Scientist: The target is a resolvase/invertase-type recombinase catalytic domain-containing protein from Bacillales.

Target sequence: MKTEIRKVAIYARVSTEEQAKEGFSIAAQLQTLRQYAQIYNWEVFDEYVDEGISGKSVKGRPEMKRLIKDVENERFDAVLVWKISRLSRNMLETLMMLDKFEKYNVKFISYSENF

Starting antibody Fv: VH: EVQLVESGGGLIQPGGSLRLSCAASGLTISNKAMSWVRQAPGKGLEWVSVIFGSSFIFYADSVKGRFTISRDNSKNTLYLQMNSLRAEDTAVYYCARLSLSDASWGQGTLVTVSS VL: DIQMTQSPSSLSASVGDRVTITCQASQDLYLGPNWYQQKPGKAPKLLIYDSDKLQTGVPSRFSGSGSGTDFTFTISSLQPEDIATYYCQQFSGNHITFGQGTRLEIK

Folding the sequences together gives this model.
């Protein structure tokens, strides 16, 4: 039997370029996703946020790494994002992440693409 | 235990076509990233293609437009349709489960493209 | 796309030696790399996944480390059965790619 979704992780990301655009803020993504989780009565286990930092040498996505570790520890039932491109801009990387989520029986939910 | 068994290799003239099959057992391929990887005699490993779900299909540039990866979920079988074959496509072709958490490989099937 | 440059391309060492093989990625890796062992005439076998995690059933003399662009695969005490070609493999680019391989021999 499929496990019913009770706990979700919220992942949000914005690049430095996107930070300059209205409607792409981290706050807007989180607000929308929190409301979505509330509609379905899902508990938000944690929120994972990666922001572009102008002029910094910070590399990688530390919050995505933390999310992946929590997937491996089966801390929640689904990962919720605004749009699939928030997970990664690289479609092969996205494929590999979704493959890992499936291994640990974690659903992937994209608000914008409605799946 | 996972087994991947390739078939369909053989000798073909340049410009010809072959279809490789990979019968899987011990894992369900419909919800997994599944790849083809080839190895020319005496050479290293070269990834050819990956499929995950209905939407994630990627190819190496060297085969794009000539090779098509597919699967039949009811038979738990992965396919590689190879068209417009060239001498440089000569290799052992492996069916592979390549993931961030594990890997499985078949025994390989030899494809020889020669006049 | 991401190129994986393995060093050295071949290596001779004695039983008991510490063996180190490196992979350098042309860009930072977020995912992987995986490390594989391939013996002649056989399919590759996964030893290390996601940079530093040991696959079940693989002897503890094998290890991986590294981050960003620089990754290392180590055999702490070389055994005769470790004669093989070793490959690193990345998942972070537009294509899955392997290093060119390191052929390991016993002196």
């Amino acid at each position: 039997m499929k496990t019913e979704i009770r706990k979700v992780a919220i992942y949000a990301r914005v690049s430095t370029e996107e930070q300059a655009k209205e409607g792409f803020s981290i706050a807007a993504q989180l607000q929308t996703l929190r409301q979505y989780a509330q509609i379905y009565n899902w508990e938000v286990f944690d929120e994972y946020v990666d922001e572009g930092i102008s002029g910094k040498s910070v590399k990688g996505r530390p919050e995505m790494k933390r999310l992946i570790k929590d997937v491996e520890n089966e801390r929640f039932d689904a990962v919720l994002v605004w749009k699939i491109s928030r997970l990664s801009r690289n479609m092969l990387e996205t494929l590999m992440m979704l493959d890992k989520f499936e291994k640990y029986n974690v659903k992937f939910i994209s608000y914008s693409e409605n799946f | 235990e996972v087994q991947l068994v390739e078939s369909g290799g053989g000798l073909i003239q340049p410009g010809g076509s072959l279809r490789l099959s990979c019968a899987a057992s011990g894992l369900t391929i419909s919800n997994k990233a599944m790849s083809w990887v080839r190895q020319a005699p005496g050479k290293g490993l070269e990834w050819v293609s990956v499929i995950f779900g209905s939407s994630f299909i990627f190819y190496a540039d060297s085969v794009k437009g000539r090779f098509t990866i597919s699967r039949d979920n009811s038979k738990n079988t992965l396919y590689l349709q190879m068209n417009s074959l060239r001498a440089e496509d000569t290799a052992v072709y492996y069916c592979a489960r390549l993931s961030l958490s594990d890997a499985s490989w078949g025994q390989g099937t030899l494809v020889t493209v020669s006049s | 796309d991401i190129q994986m440059t393995q060093s050295p391309s071949s290596l001779s060492a004695s039983v008991g030696d510490r063996v180190t093989i490196t992979c350098q990625a042309s860009q930072d890796l977020y995912l992987g790399p995986n490390w594989y062992q391939q013996k002649p005439g056989k399919a590759p076998k996964l030893l290390i996944y996601d940079s530093d995690k040991l696959q079940t059933g693989v002897p503890s003399r094998f290890s991986g480390s590294g981050s960003g662009t620089d990754f290392t695969f180590t055999i702490s005490s070389l055994q005769p059965e470790d004669i093989a070609t070793y490959y690193c493999q990345q998942f972070s680019g537009n294509h899955i790619t392997f290093g060119q391989g390191t052929r390991l021999e016993i002196k």

All structures and binding effects discussed here are predicted by computation, and none is measured.

What does light-chain H95S in CDR-L3 do, numbering each chain sequentially?

Colleague: The modelled interface is essentially unchanged. Histidine only grazes target Leu92, and so does serine, so the ring appears to add little. The starting sequence remains the working design.

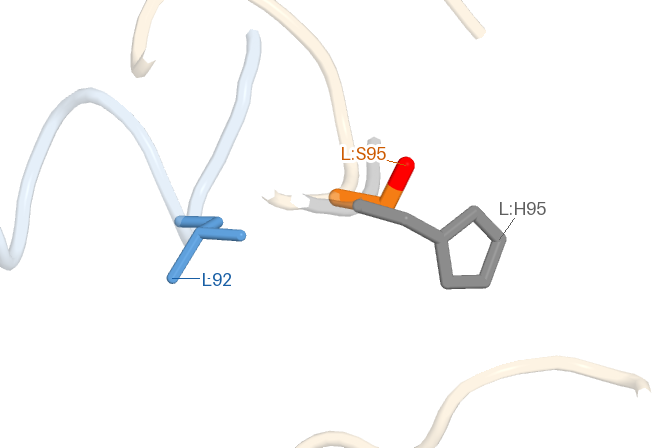
Light-chain H95S beside target Leu92, with the old side chain gray, the new one orange and the target blue. Here and below, any dashes link polar atoms that lie close in one sampled model; the text counts only contacts that most of the models share.

Scientist: What about heavy-chain V50T in CDR-H2?

Colleague: It is level by the score and is not kept. Valine and the similarly shaped threonine both just brush target Leu92. Elsewhere, light-chain Asn94 gains a hydrogen bond to target Asn90, while heavy-chain Leu100 stops packing against target Lys100.

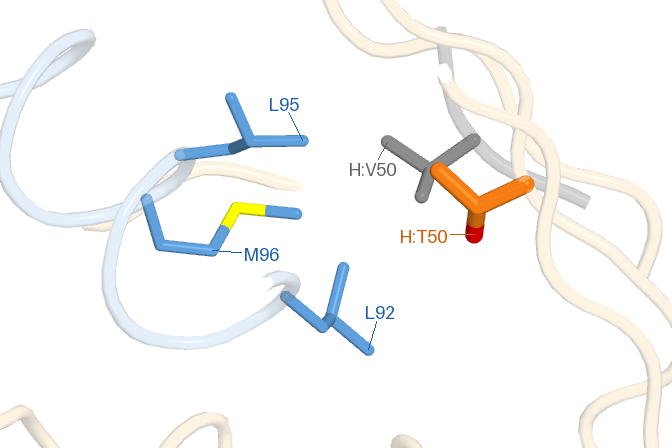
Heavy-chain V50T with target Leu92, Leu95 and Met96.

Scientist: And light-chain N94S, back in CDR-L3?

Colleague: Predicted stability stays about the same, so asparagine remains. Either side chain makes only glancing contact with target Asn90 and Leu92. Light-chain Tyr30 loses its contact with target Lys65 at no evident cost.

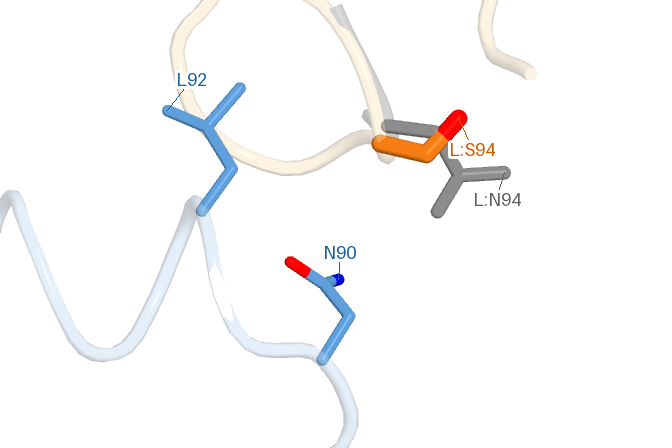
Light-chain N94S with target Asn90 and Leu92.

Scientist: How does heavy-chain A33L in CDR-H1 fare?

Colleague: The modelled interface neither improves nor deteriorates. Alanine has no steady target contact here, whereas leucine reaches target Leu95 and Met96, and heavy-chain Phe56 picks up target Leu92. However, heavy-chain Phe58 loses target Met91 and Leu92, and light-chain Leu31 loses target Glu93. Packing seems to be redistributed without a net gain, and alanine stays.

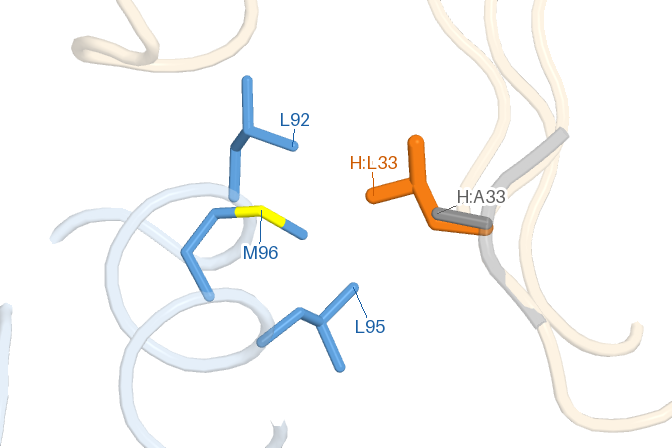
Heavy-chain A33L with target Leu92, Leu95 and Met96, the old binder superimposed on the new pose.

Scientist: Suppose heavy-chain N31K in CDR-H1 comes with light-chain Y30V in CDR-L1?

Colleague: That design ties with the working design and is set aside. Heavy-chain Asn31 skims target Glu102, but lysine finds no lasting partner despite its complementary charge. Light-chain Tyr30 lies against target Arg61 and Lys65, and the smaller valine retains only Arg61.

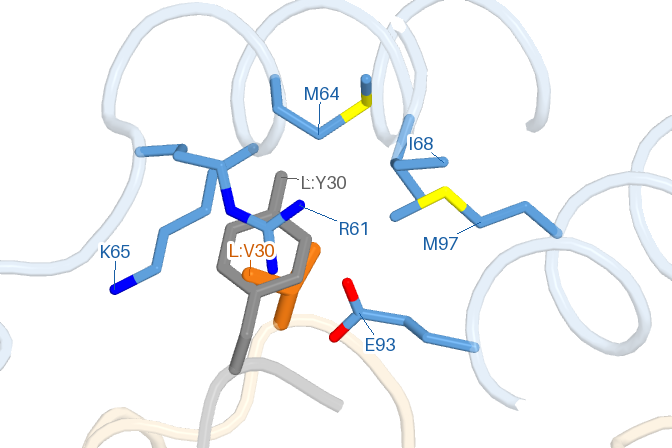
Light-chain Y30V with target residues including Arg61, Lys65 and Glu93.

Scientist: What happens with light-chain G93K in CDR-L3?

Colleague: No real change in stability is predicted, and glycine stays. Faint contacts with target Asn90 and Leu92 become faint contacts with Asn90 and Glu93, without a salt bridge to that glutamate. Heavy-chain Leu100 also loses its packing against target Lys100.

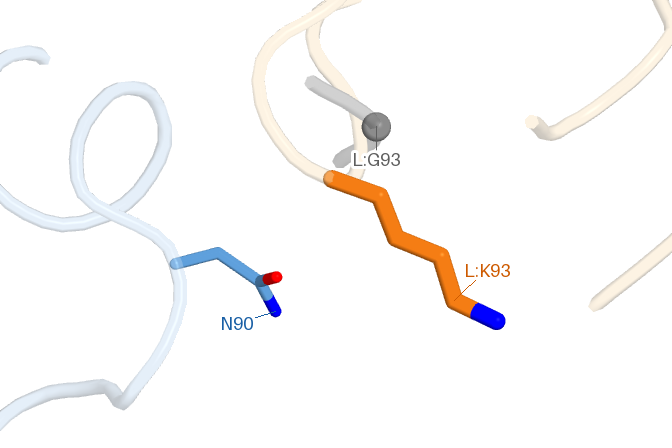
Light-chain G93K with target Asn90.

Scientist: How about heavy-chain F58G in CDR-H2 together with light-chain K53R in CDR-L2?

Colleague: By the score it is a draw, so neither is carried forward. Glycine gives up the ring's hydrophobic contacts with target Met91, Leu92 and Leu95, while arginine forms a salt bridge with target Glu72, which lysine hardly reached.

Heavy-chain Ala33 and Phe56 gain packing against target Met96 and Leu92 respectively, and the heavy-chain Leu100 backbone hydrogen-bonds to target Lys100. Light-chain Tyr30 loses target Lys65. Gains may offset losses, but the two replacements cannot be judged separately.

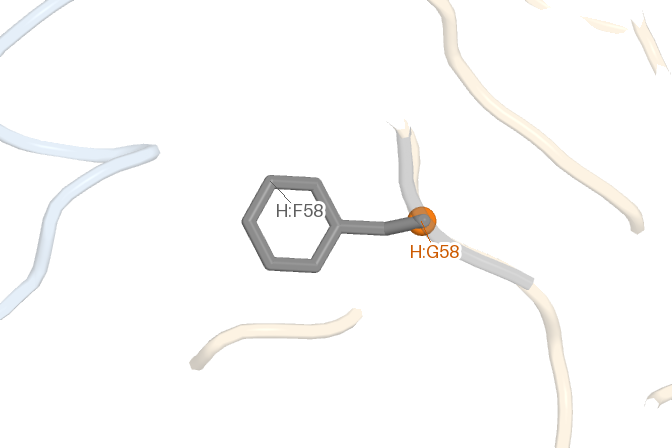
Heavy-chain F58G, with the old binder superimposed on the new pose and no target residue near enough to draw.

Scientist: Does heavy-chain L98M in CDR-H3 change anything?

Colleague: The modelled interface holds steady, and leucine stays. Both hydrophobic side chains sit at the very edge of contact with target Met96. A hydrogen bond appears between heavy-chain Ser99 and target Asp99, without a clear benefit.

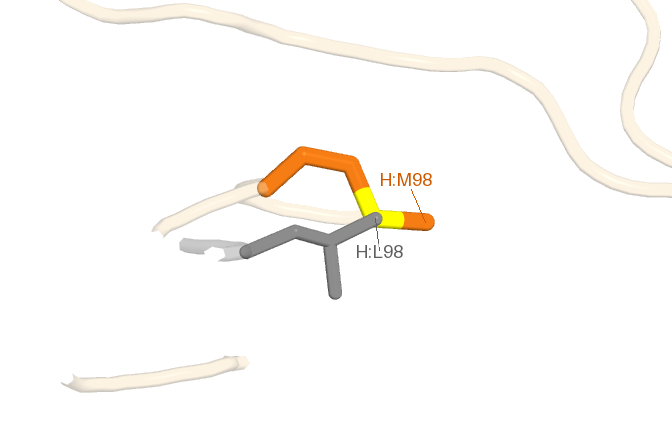
Heavy-chain L98M, with no target residue near enough to draw.

Scientist: What of heavy-chain F52Y in CDR-H2 plus light-chain I96V in CDR-L3?

Colleague: The pair is predicted to be neutral and is not adopted. Either aromatic ring rests on target Leu95, and either light-chain residue only grazes target Leu92. These conservative replacements preserve their own contacts, although heavy-chain Phe58 loses its packing against target Leu92.

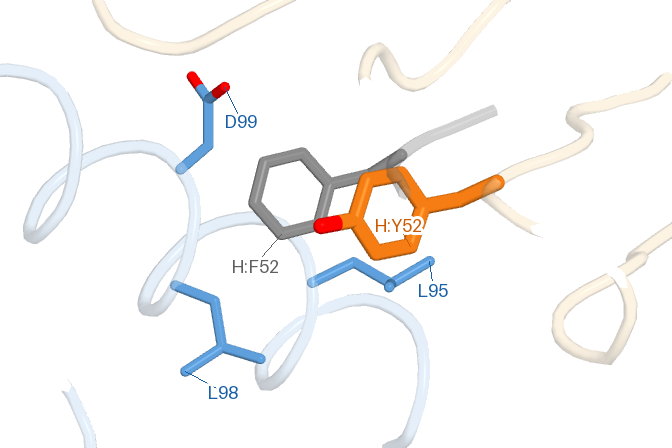
Heavy-chain F52Y with target Leu95, Leu98 and Asp99.

Scientist: And heavy-chain G53K in CDR-H2?

Colleague: This replacement is predicted to stabilize the complex, and it enters the working design. Glycine has no steady target contact, but lysine lies along target Glu102 and forms a salt bridge with it. Its long hydrocarbon stem and positive tip suit that acidic helix residue, which plausibly explains the gain.

Heavy-chain Phe52 also gains target Met96, the heavy-chain Leu100 backbone hydrogen-bonds to target Lys100, and light-chain Tyr30 trades packing against target Lys65 for Glu93.

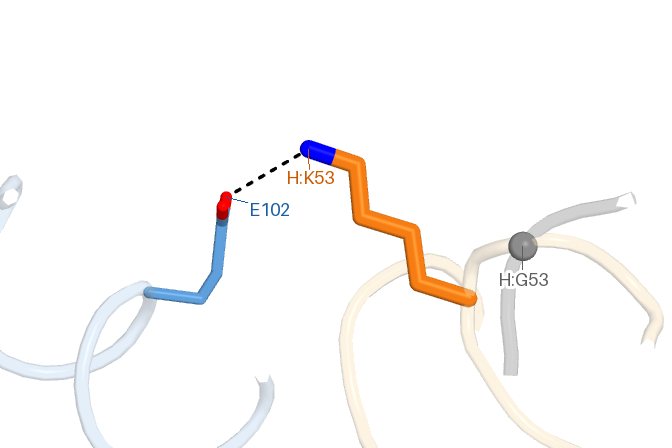
Heavy-chain G53K with target Glu102.

Scientist: What does heavy-chain S54N do next door?

Colleague: It is comparable by the score to the new working design, which keeps serine. Both small polar residues scarcely meet target Leu95, whose side chain offers no hydrogen-bonding partner. Heavy-chain Phe56 gains contact with target Phe115, to no evident advantage.

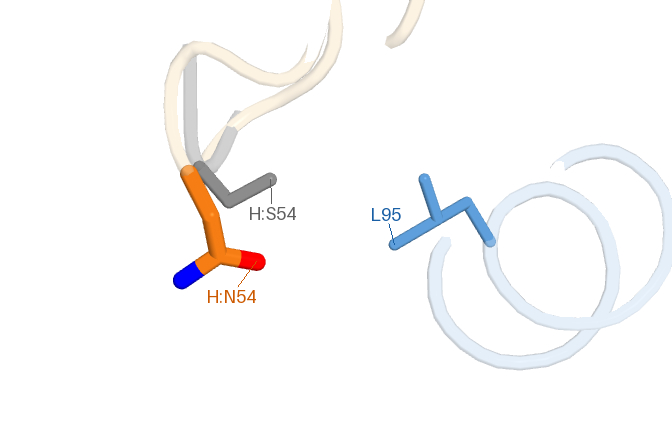
Heavy-chain S54N with target Leu95.

Scientist: How does light-chain L31F in CDR-L1 turn out?

Colleague: The modelled interface improves, and this replacement joins heavy-chain Lys53 in the working design. Phenylalanine packs against target Glu93 and Met97, just as leucine did. A broader ring may fit that surface better, since methionine often pairs well with aromatics.

Elsewhere, heavy-chain Asn31 gains packing with target Glu102, heavy-chain Phe52 with target Leu92, and light-chain Tyr30 with target Val58. Hydrogen bonds from the heavy-chain Leu100 backbone to target Lys100 and from light-chain Ser92 to target Glu93 disappear, as does packing between heavy-chain Ser101 and target Lys103. The contacts alone do not single out a cause.

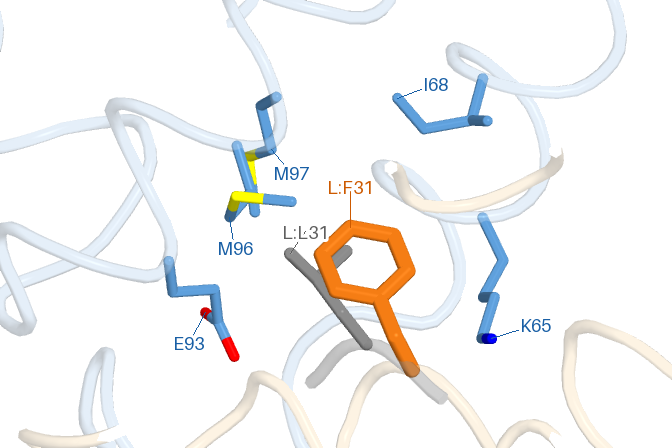
Light-chain L31F with target residues including Glu93, Met96 and Met97.

Scientist: Returning to CDR-H1, what about heavy-chain A33I?

Colleague: It is predicted to destabilize the complex, so alanine stays. In the current working design, heavy-chain Ala33 nestles against target Asp99 and hydrogen-bonds to it through the backbone. Isoleucine contacts target Met96 and Asp99 but lacks that bond. Heavy-chain Arg97 also loses its salt bridge to target Asp99, and heavy-chain Asn31 its packing against target Glu102.

Light-chain Phe31 gains target Met96 and Lys100, and light-chain Tyr30 exchanges a hydrogen bond to target Lys65 for one to Arg61. The disturbance around target Asp99 probably outweighs those gains.

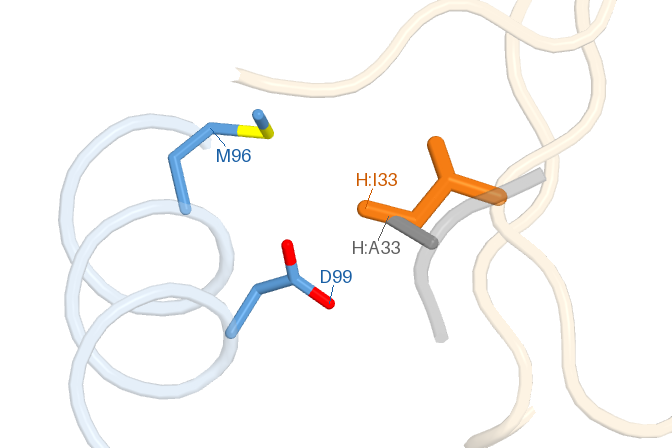
Heavy-chain A33I with target Met96 and Asp99.

Scientist: What follows from heavy-chain F58L in CDR-H2?

Colleague: Predicted stability is much the same, and phenylalanine is retained. Of the ring's target partners Met91, Leu92 and Leu95, leucine keeps only Leu92. Neighbours may compensate, as heavy-chain Phe56 takes up target Met91 and light-chain Ile96 meets target Leu92. Meanwhile, heavy-chain Phe52 loses target Leu92, and light-chain Asn94 loses its hydrogen bond to target Asn90.

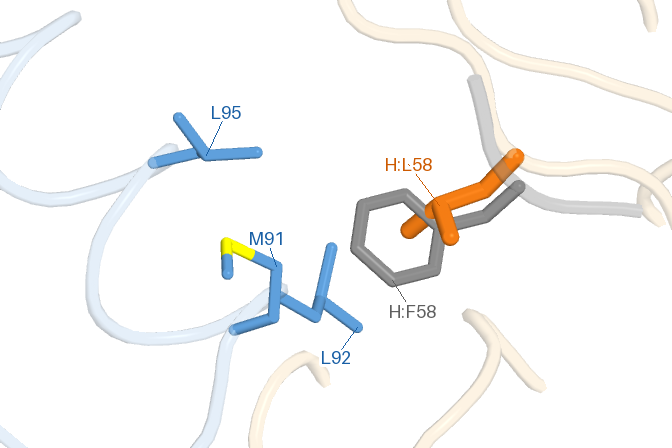
Heavy-chain F58L with target Met91, Leu92 and Leu95.

Scientist: And heavy-chain A33K in CDR-H1?

Colleague: The modelled interface deteriorates sharply, and the replacement is dropped. Lysine lies against target Met96 and forms a salt bridge with Asp99. Yet alanine's backbone hydrogen bond and the heavy-chain Arg97 salt bridge to that aspartate both vanish, as does packing between heavy-chain Asn31 and target Glu102. Light-chain gains, including a salt bridge from Asp28 to target Lys65, do not make up the difference.

Size alone is an unlikely explanation, since leucine is tolerated in the earlier design, where the heavy-chain Arg97 bridge survives. Both unfavorable replacements break that bridge, and lysine may add repulsion by bringing a second positive charge near the arginine.

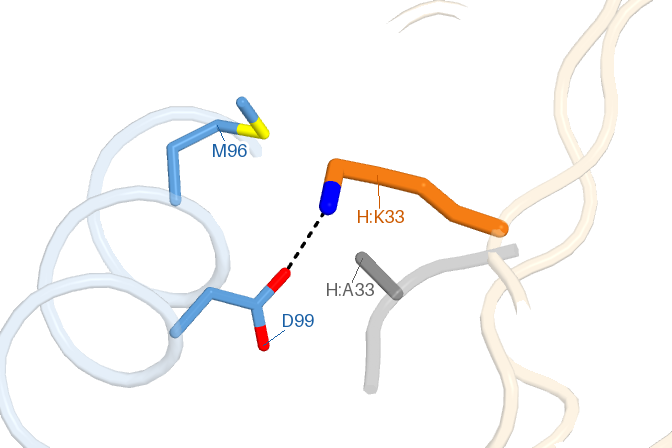
Heavy-chain A33K with target Met96 and Asp99.

Scientist: What about heavy-chain S101E in CDR-H3 with light-chain P33V in CDR-L1?

Colleague: This design is superior by the score, and both replacements are kept. Serine hydrogen-bonds to target Lys100 and Lys103. Glutamate forms salt bridges with both, and also packs against and hydrogen-bonds to target Tyr104. That attraction may outweigh its closeness to the like-charged target Glu72.

Neither proline nor valine at light-chain position 33 makes steady target contact. Nearby, however, light-chain Tyr30 gains packing with target Lys56 and a backbone-to-backbone hydrogen bond with Val58, changes how it hydrogen-bonds to Arg61, and loses packing with Arg61 and Met64. Valine could be reshaping the loop, so neither replacement can take sole credit.

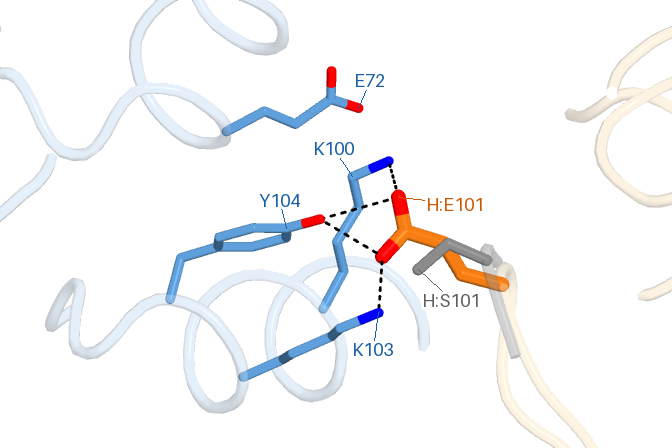
Heavy-chain S101E with target Glu72, Lys100, Lys103 and Tyr104.

Scientist: Which design is best overall?

Colleague: The one combining heavy-chain G53K and S101E with light-chain L31F and P33V. It is far superior to the start by the score, and its interface is predicted with confidence.

Its sequence is: VH: EVQLVESGGGLIQPGGSLRLSCAASGLTISNKAMSWVRQAPGKGLEWVSVIFKSSFIFYADSVKGRFTISRDNSKNTLYLQMNSLRAEDTAVYYCARLSLEDASWGQGTLVTVSS VL: DIQMTQSPSSLSASVGDRVTITCQASQDLYFGVNWYQQKPGKAPKLLIYDSDKLQTGVPSRFSGSGSGTDFTFTISSLQPEDIATYYCQQFSGNHITFGQGTRLEIK

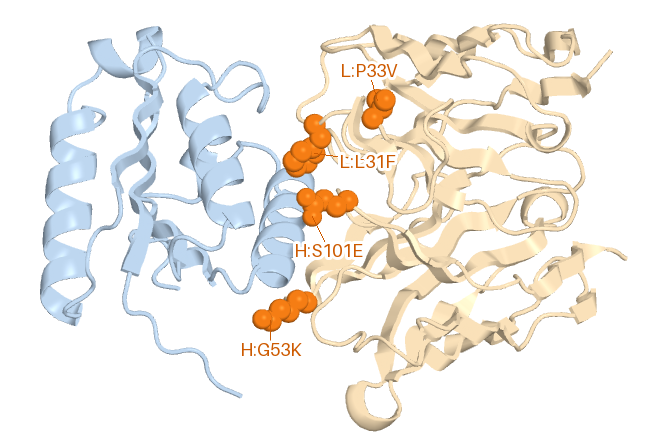
The whole final complex, with the target pale blue, the binder pale orange and side chains that differ from the start as orange spheres.

Scientist: So what does this target want from a binder?

Colleague: The predictions favor hydrophobic cover for target Met91, Leu92, Leu95, Met96 and Met97. Heavy-chain Phe52, Phe56, Phe58 and Leu100 supply it with light-chain Phe31 and Phe91. Phenylalanine is preferred over leucine at light-chain position 31, whereas either serves at heavy-chain position 58. Light-chain Tyr30 adds packing and hydrogen bonds along the target loop around Val58.

They also favor complementary charges beside that patch, all on the heavy chain: Lys53 for target Glu102, Arg97 for target Asp99, and Glu101 for target Lys100 and Lys103, the last seen only alongside light-chain Val33.

They favor keeping alanine at heavy-chain position 33 and avoiding isoleucine or especially lysine there. An added contact, even a salt bridge, appears to be a poor trade if it breaks the existing bonds to target Asp99.